# Substitutions in a minibinder against OsmC

The target was osmotically inducible protein OsmC from Cellulomonas sp. 73-92.

Target sequence: MADYQVVVAAGTLRSAAAGAVPWPHRWTAEGVTVEADFTGAHLLHLAAAGCVLNDVFREAQRLGTPVHGVRVTASGGFDSETWRSTGVTYAVDVDSPANPDDVAALLRAVDAVAEIPKALRAGASVERAG

Starting binder: NEAEELAREFVEIMKEAKFPGIALGVVAKKLEERGHEELARALRERYFEEETYDMEAAVRILVKLLREEGFDEAADEIERELLER

The predicted pose of the binder on its target:
């Protein structure tokens, strides 16, 4: 089974990879860079990574933690027989002059509030209209 | 004096910052630490209302708020250091 990895990054951690695509972004003038194929599997993971990235901005502002760059990598797969997700993981890299404890507190706050990871943990109902 | 210290600290925060909203969050936290809780809250609220993504605009929000709250000397110095031509 395949691992559907995506990357979204801002600021000093923007990707220079040839496949990275710039996207306009609410909180950054430069925008973010996105590395993701346009498949349903990759887009699921991109939703998680993008949500987390945006919440780093919200929580850093709320907590007053300085941040110069953010990179979120999300990945996961689907069972080849059931086609169900085998799990979604994400990792956050932060370029920050803050001490490690403040950065860790920032990331814990983000993980607690980010709505797409919350939706995935709880499981959302999905219905085809009509 | 406090005005000079505030101005110097805030100028450095804004010069080193990459993202205007986070920079204003750092400034707000520093204001709280110095006992200016009402000003810190006002700064956070003003930024959300303006929804700016430009560093120069973020500096203008800070300067305007400082003047409105009576920190004219700090506002003047920040404006001189960060918004000069």
């Amino acid at each position: 089974m395949a691992d559907y990895q995506v990357v979204v990054a801002a600021g000093t951690l923007r990707s220079a990879a040839a496949g990275a695509v710039p996207w306009p972004h609410r909180w950054t003038a430069e925008g973010v860079t996105v590395e993701a194929d346009f498949t349903g599997a990759h887009l699921l993971h991109l939703a998680a990574a993008g949500c987390v990235l945006n919440d780093v901005f919200r929580e850093a502002q709320r907590l007053g933690t300085p941040v110069h760059g953010v990179r979120v990598t999300a990945s996961g797969g689907f069972d080849s027989e059931t086609w169900r997700s085998t799990g979604v993981t994400y990792a956050v890299d932060v370029d920050s002059p803050a001490n490690p404890d403040d950065v860790a507190a920032l990331l814990r706050a983000v993980d607690a509030v980010a709505e797409i990871p919350k939706a995935l943990r709880a499981g959302a109902s999905v219905e085809r209209a009509g | 004096n406090e005005a000079e210290e505030l101005a110097r600290e805030f100028v450095e925060i804004m010069k080193e910052a990459k993202f205007p909203g986070i920079a204003l969050g750092v400034v707000a936290k520093k204001l709280e630490e110095r006992g200016h809780e009402e000003l810190a809250r006002a700064l956070r609220e003003r930024y959300f209302e303006e929804e700016t993504y430009d560093m120069e605009a973020a500096v203008r929000i800070l300067v305007k708020l400082l003047r409105e709250e009576g920190f004219d000397e700090a506002a003047d110095e920040i404006e001189r250091e960060l918004l000069e031509r």

Every structure and every effect on binding described here was computed, and none was measured.

## Step 1: F19Y/K29R/T52N

The binder's loop residue Phe19 lay against target residues including Gly11, Thr28 and Phe57. Its Lys29 touched target Gly64, and its Thr52 had no lasting contact. Consider F19Y/K29R/T52N, which improved predicted binding and became the parent sequence.

Tyr19 hydrogen-bonded to the target's Gly11 backbone and Glu30, although binder Lys18 lost its salt bridge to that glutamate. Arg29 paired with target Asp102, while Asn52 stayed free. Either the added hydroxyl or the longer cationic side chain may have helped.

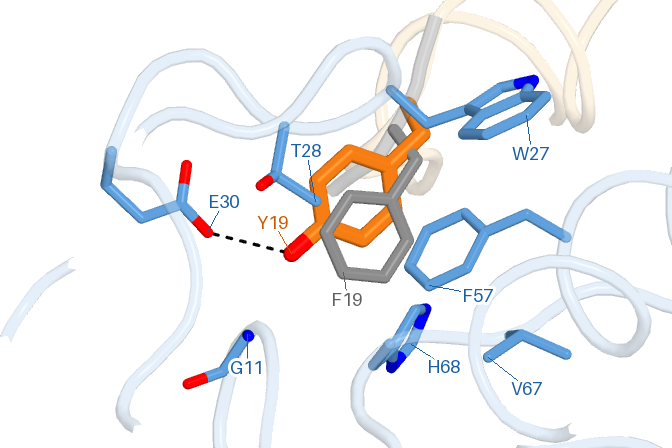
F19Y, with the old side chain gray, the new one orange, and target residues including Gly11, Glu30 and Phe57 blue. Each close-up shows one of several predicted models, with close polar atoms joined by dashes; the discussion ignores those that don't recur across predictions.

## Step 2: Y19N/V26E

These substitutions replaced the binder's hydrogen-bonding Tyr19 and its Val26, which rested on target Gly64 and Pro66 from helix 2. With them engineered in, the target was predicted to find a far looser partner. No reliable complex emerged. Asparagine probably could not match the ring's reach, and glutamate may have suited an uncharged patch poorly.

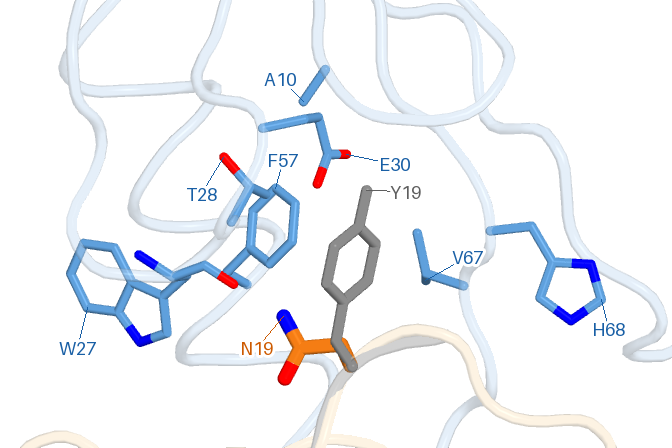
Y19N laid onto the parent's pose, near target Thr28, Glu30 and Phe57.

## Step 3: E16Q/K18L/Y19M

Binder Glu16, in helix 1, grazed target His68, while Lys18, beside Tyr19 in the binder's loop, touched target Gly11 and His68. Versus the parent sequence, E16Q/K18L/Y19M was predicted to bind worse.

Gln16 remained peripheral. Leu18 moved onto target Thr28, Phe57 and Val67, and Met19 met target Trp27 and Phe57. Hydrophobic packing apparently did not make up for the tyrosine's hydrogen bonds.

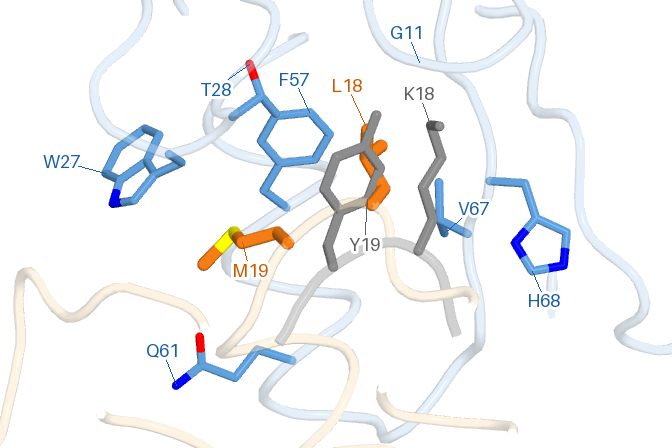
K18L/Y19M near target Trp27, Thr28, Phe57 and Val67.

## Step 4: F48Y/E51D

The binder's loop residue Phe48 brushed target Gln61, and its Glu51, in helix 4, formed a salt bridge with target Arg26. F48Y/E51D severely compromised predicted affinity. The binder shifted, and neither new residue held a contact. An added hydroxyl or a shorter acid may have disturbed the fit, but their effects could not be separated.

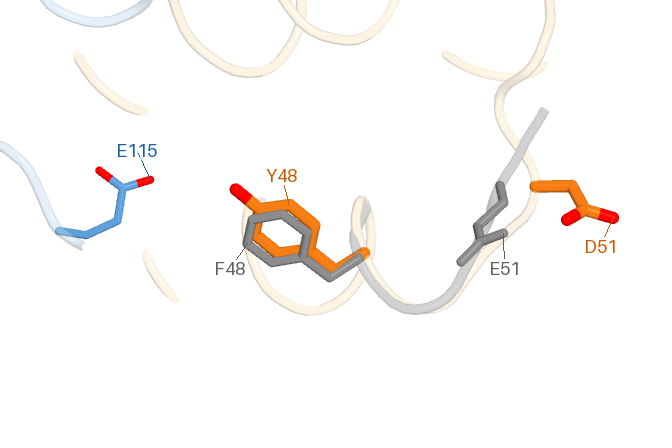
F48Y/E51D near target Glu115, with the old binder laid onto the new pose.

## Step 5: K18E/V26E/N52F

Binder Lys18 touched target Gly11 and His68, binder Val26 met target Gly64 and Pro66, and binder Asn52 was free. The computed binding call for K18E/V26E/N52F was a large loss. The binder could not be placed with confidence, so repulsion between Glu18 and target Glu30 was only a possible cause.

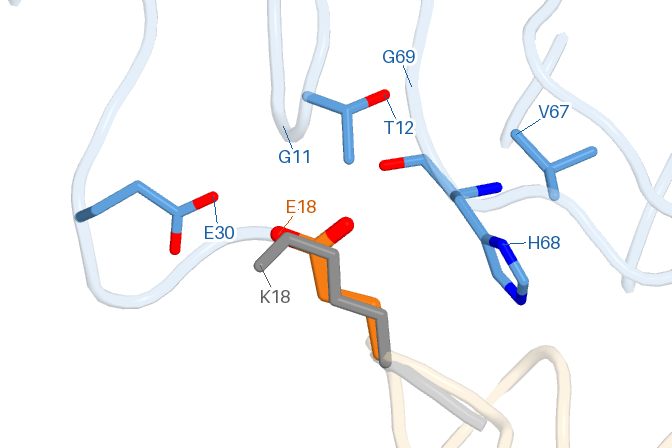
K18E laid onto the parent's pose, near target Gly11, Glu30 and His68.

## Step 6: K18R/Y19K/E51R

The binder's Lys18, Tyr19 and Glu51 engaged target His68, Glu30 and Arg26, respectively. Consider K18R/Y19K/E51R, which greatly worsened modelled binding and left no dependable pose. Losing the aromatic ring and bringing a positive charge toward target Arg26 were both plausible penalties.

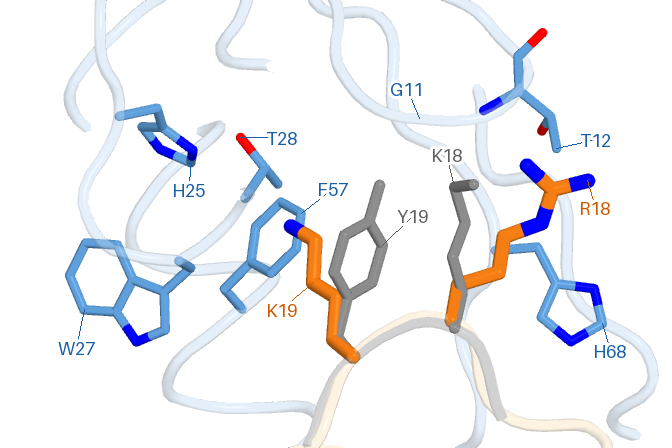
K18R/Y19K laid onto the parent's pose, near target Thr28, Phe57 and His68.

## Step 7: Y19A/Y47Q/F48I

This step removed the binder's rings at Tyr19, on target Phe57, and at Tyr47 and Phe48, beside target Gln61. The target was expected to find this variant a much looser partner. Its placement was uncertain, though alanine would presumably leave the tyrosine's site largely empty.

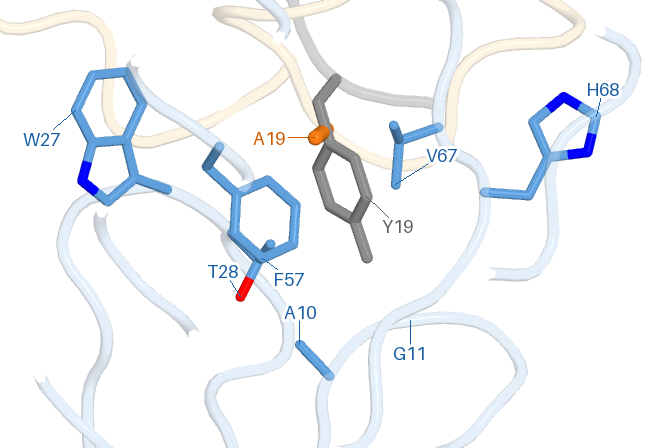
Y19A near target Gly11, Thr28 and Phe57.

## Step 8: E16D/K18N/R44F

Binder Glu16 and Lys18 bordered target His68, and binder Arg44, in helix 3, skimmed target Arg62. Versus the parent sequence, E16D/K18N/R44F bound far worse in the prediction. No trustworthy complex resulted, and the modest original contacts did not explain so large a loss.

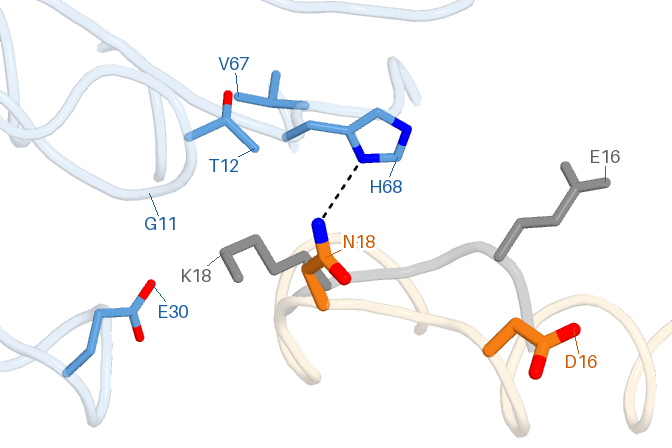
E16D/K18N near target Gly11, Glu30 and His68.

## Step 9: E16L/Y19H

Binder Glu16 scarcely reached target His68, whereas binder Tyr19 linked target Gly11 and Glu30. E16L/Y19H sharply reduced predicted affinity and left the pose unresolved. Histidine, although aromatic and polar, may have been too short to make the same bonds.

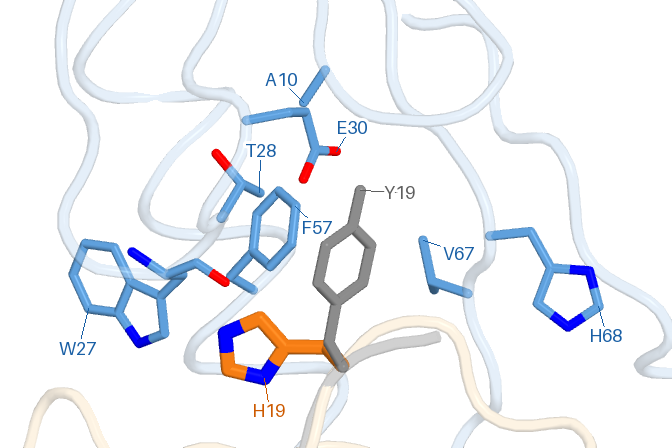
Y19H laid onto the parent's pose, near target Thr28, Glu30 and Phe57.

## Step 10: V26Q/Y47S/E51D

In the parent sequence, still that of step 1, Val26 touched target Gly64 and Pro66, Tyr47 leaned on target Gln61, and Glu51 paired with target Arg26. The computed call for V26Q/Y47S/E51D was a gain, and all three were carried forward.

Gln26 kept valine's contacts, Ser47 hydrogen-bonded to target Gln61 through backbone and side chain, and Asp51 gave up the salt bridge. Binder Arg44 and Phe48 settled against target Arg62 and Gln61, respectively. The small serine may have let this region approach more closely.

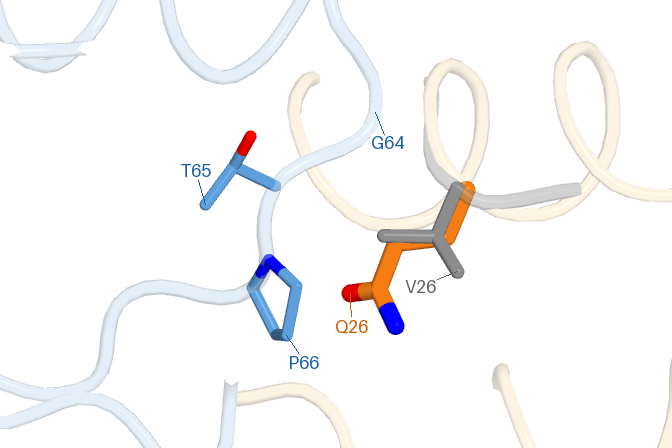
V26Q near target Gly64, Thr65 and Pro66.

## Step 11: Y19W/Y53R

Binder Tyr19 still bonded to target Gly11 and Glu30, while binder Tyr53, in helix 4, had no stable partner. With Y19W/Y53R built in, the target was predicted to hold the binder far more loosely.

Trp19 packed broadly but lacked the hydrogen bonds, Arg53 lay along target Arg26 to Ala29, and binder Arg44 left target Arg62. The lost polar contacts probably outweighed the added packing.

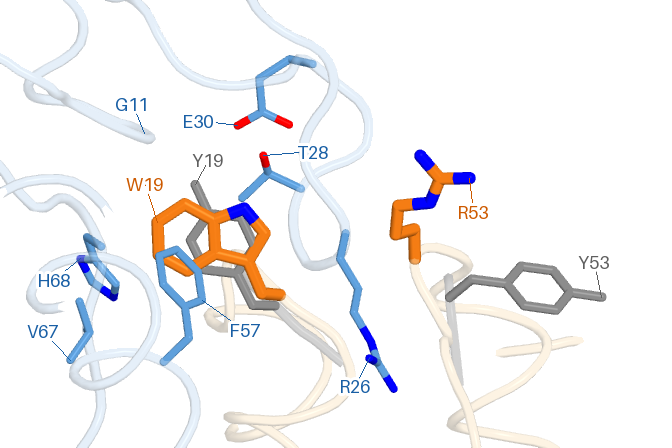
Y19W/Y53R near target Gly11, Arg26, Glu30 and Phe57.

## Step 12: K18D/Q26G/F48Y

The binder's Lys18 touched target His68, its Gln26 covered target Gly64 and Pro66, and its Phe48 met target Gln61 and Arg62. Versus the parent sequence, K18D/Q26G/F48Y was modelled to bind far worse.

Asp18 hydrogen-bonded to target His68, and binder Asp51 paired with target Arg26. However, Gly26 lost most of its packing and Tyr48 kept only target Gln61. Glycine may also have destabilized helix 2.

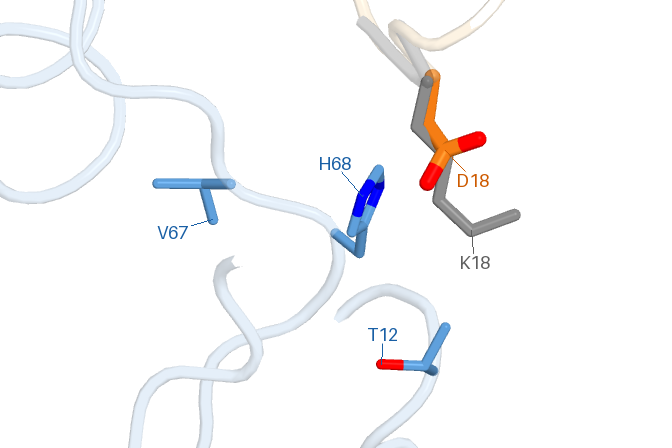
K18D near target Thr12, Val67 and His68.

## Step 13: E49P/Y53R

Neither Glu49 nor Tyr53, both in the binder's helix 4, held a persistent target contact. E49P/Y53R boosted predicted affinity and became the parent sequence.

Pro49 rested on target Trp27, and Arg53 hydrogen-bonded to the backbone of target His25, Arg26 and Thr28. The backbones of binder Gly21 and Phe48 also bonded to target Gln61. Arginine suits exposed carbonyls, and proline packs well on aromatic rings. Since Y53R also appeared in step 11, any benefit seemed to depend on Pro49, Tyr19 or both.

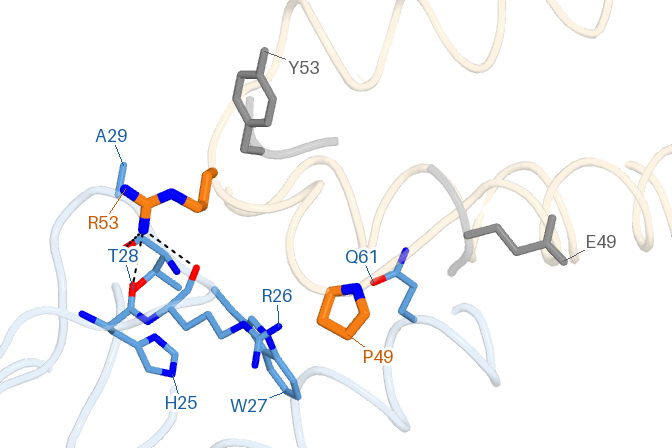
E49P/Y53R near target His25, Arg26, Trp27 and Thr28.

## Step 14: Y19F/E50Q/R53Y

Binder Glu50 now paired with target Arg26 and touched target Trp27, while binder Tyr19 and Arg53 bonded to the target's backbone. The predicted binding call for Y19F/E50Q/R53Y was a loss.

Phe19 still packed but made no hydrogen bonds, Gln50 disengaged, and Tyr53 only grazed target Gln61. Each substitution removed polar contacts, so any could have contributed.

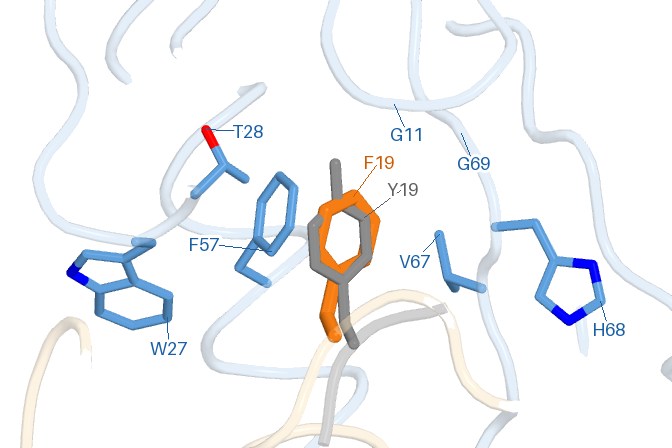
Y19F near target Gly11, Thr28 and Phe57.

## Step 15: K18I/Y19M/Q26P

The binder's Lys18, Tyr19 and Gln26 sat against target His68, Phe57 and Pro66, respectively. Consider K18I/Y19M/Q26P, which greatly weakened computed binding. No credible pose was found. Methionine lacked the hydroxyl, and proline may have distorted helix 2.

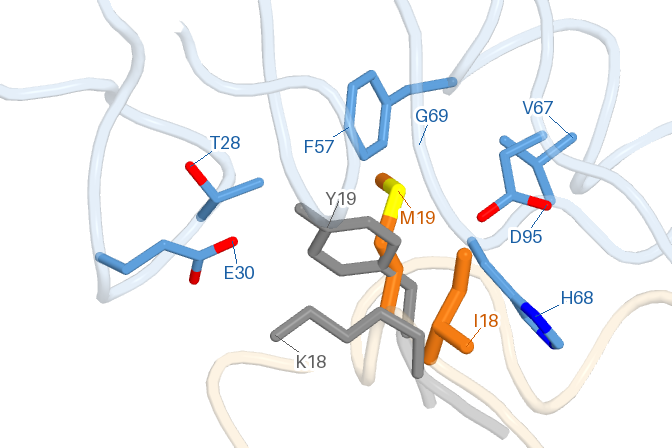
K18I/Y19M laid onto the parent's pose, near target Glu30, Phe57 and His68.

## Step 16: K18Q/E50L/R53A

Binder Lys18 touched target His68, and binder Glu50 and Arg53 held the target loop around Arg26. Given K18Q/E50L/R53A, the target was predicted to find a much looser partner.

Gln18 and Ala53 made no lasting contact, and binder Tyr19 lost its bond to target Gly11. Leu50 bonded through its backbone to target Trp27 and Gln61, apparently too little to replace the charged side chains.

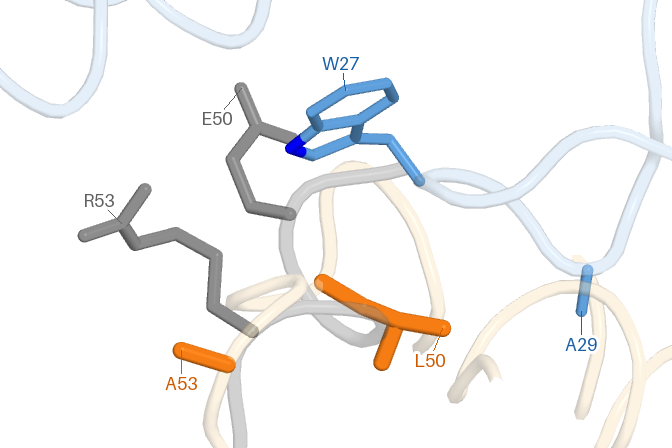
E50L/R53A near target Trp27 and Ala29, with the old binder laid onto the new pose.

## Step 17: E16R/R53P

Binder Glu16 lightly touched target His68, while binder Arg53 gripped the target's backbone. Versus the parent sequence, E16R/R53P was expected to bind worse. Arg16 stayed marginal and Pro53 made no sustained contact, so losing the hydrogen bonds of Arg53 was the likelier cause.

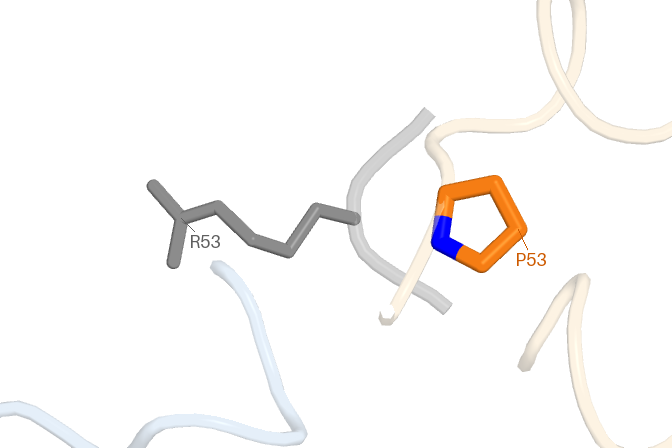
R53P, with the old binder laid onto the new pose and no target residue close enough to draw.

## The resulting design

The best design came from step 13 and carried F19Y/V26Q/K29R/Y47S/E49P/E51D/T52N/Y53R. It was predicted to bind far better than the start, with a confidently modelled interface.

Final binder: NEAEELAREFVEIMKEAKYPGIALGQVARKLEERGHEELARALRERSFPEDNRDMEAAVRILVKLLREEGFDEAADEIERELLER

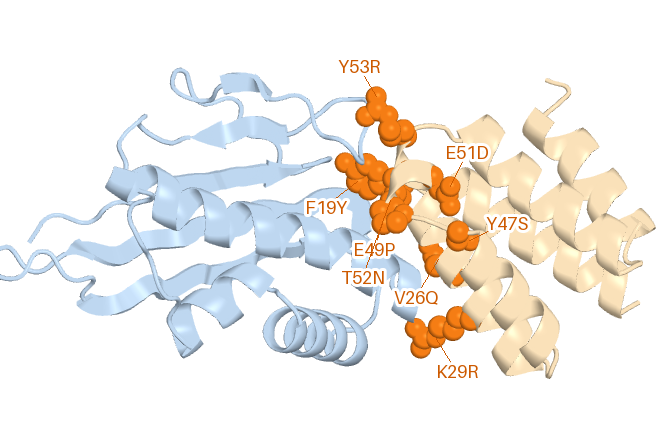
The final complex, with the target pale blue, the binder pale orange and the substituted side chains as orange spheres.

## What the predictions favored

Because substitutions came in groups, individual preferences remained inferences. The predictions favored tyrosine at binder position 19, with a ring for target Thr28 and Phe57 and a hydroxyl for target Gly11 and Glu30. Along the target's His25 to Thr28 loop, they favored binder Arg53 as a donor to the backbone, Glu50 as an acid facing target Arg26, and Pro49 as a compact surface for target Trp27.

In the binder's helix 2, Ile22, never varied, supplied hydrophobic packing on target Phe57, Ala60 and Pro66. Uncharged Gln26 covered target Gly64 and Pro66, and Arg29 reached target Asp102. A small residue at binder position 47 seemed to suit the approach to target Gln61, which bonded to the binder's backbone.

Changes to avoid in the binder were those that accompanied predicted losses: replacing Tyr19, Lys18 or Phe48, removing Glu50 or Arg53, and putting glutamate, glycine or proline at position 26.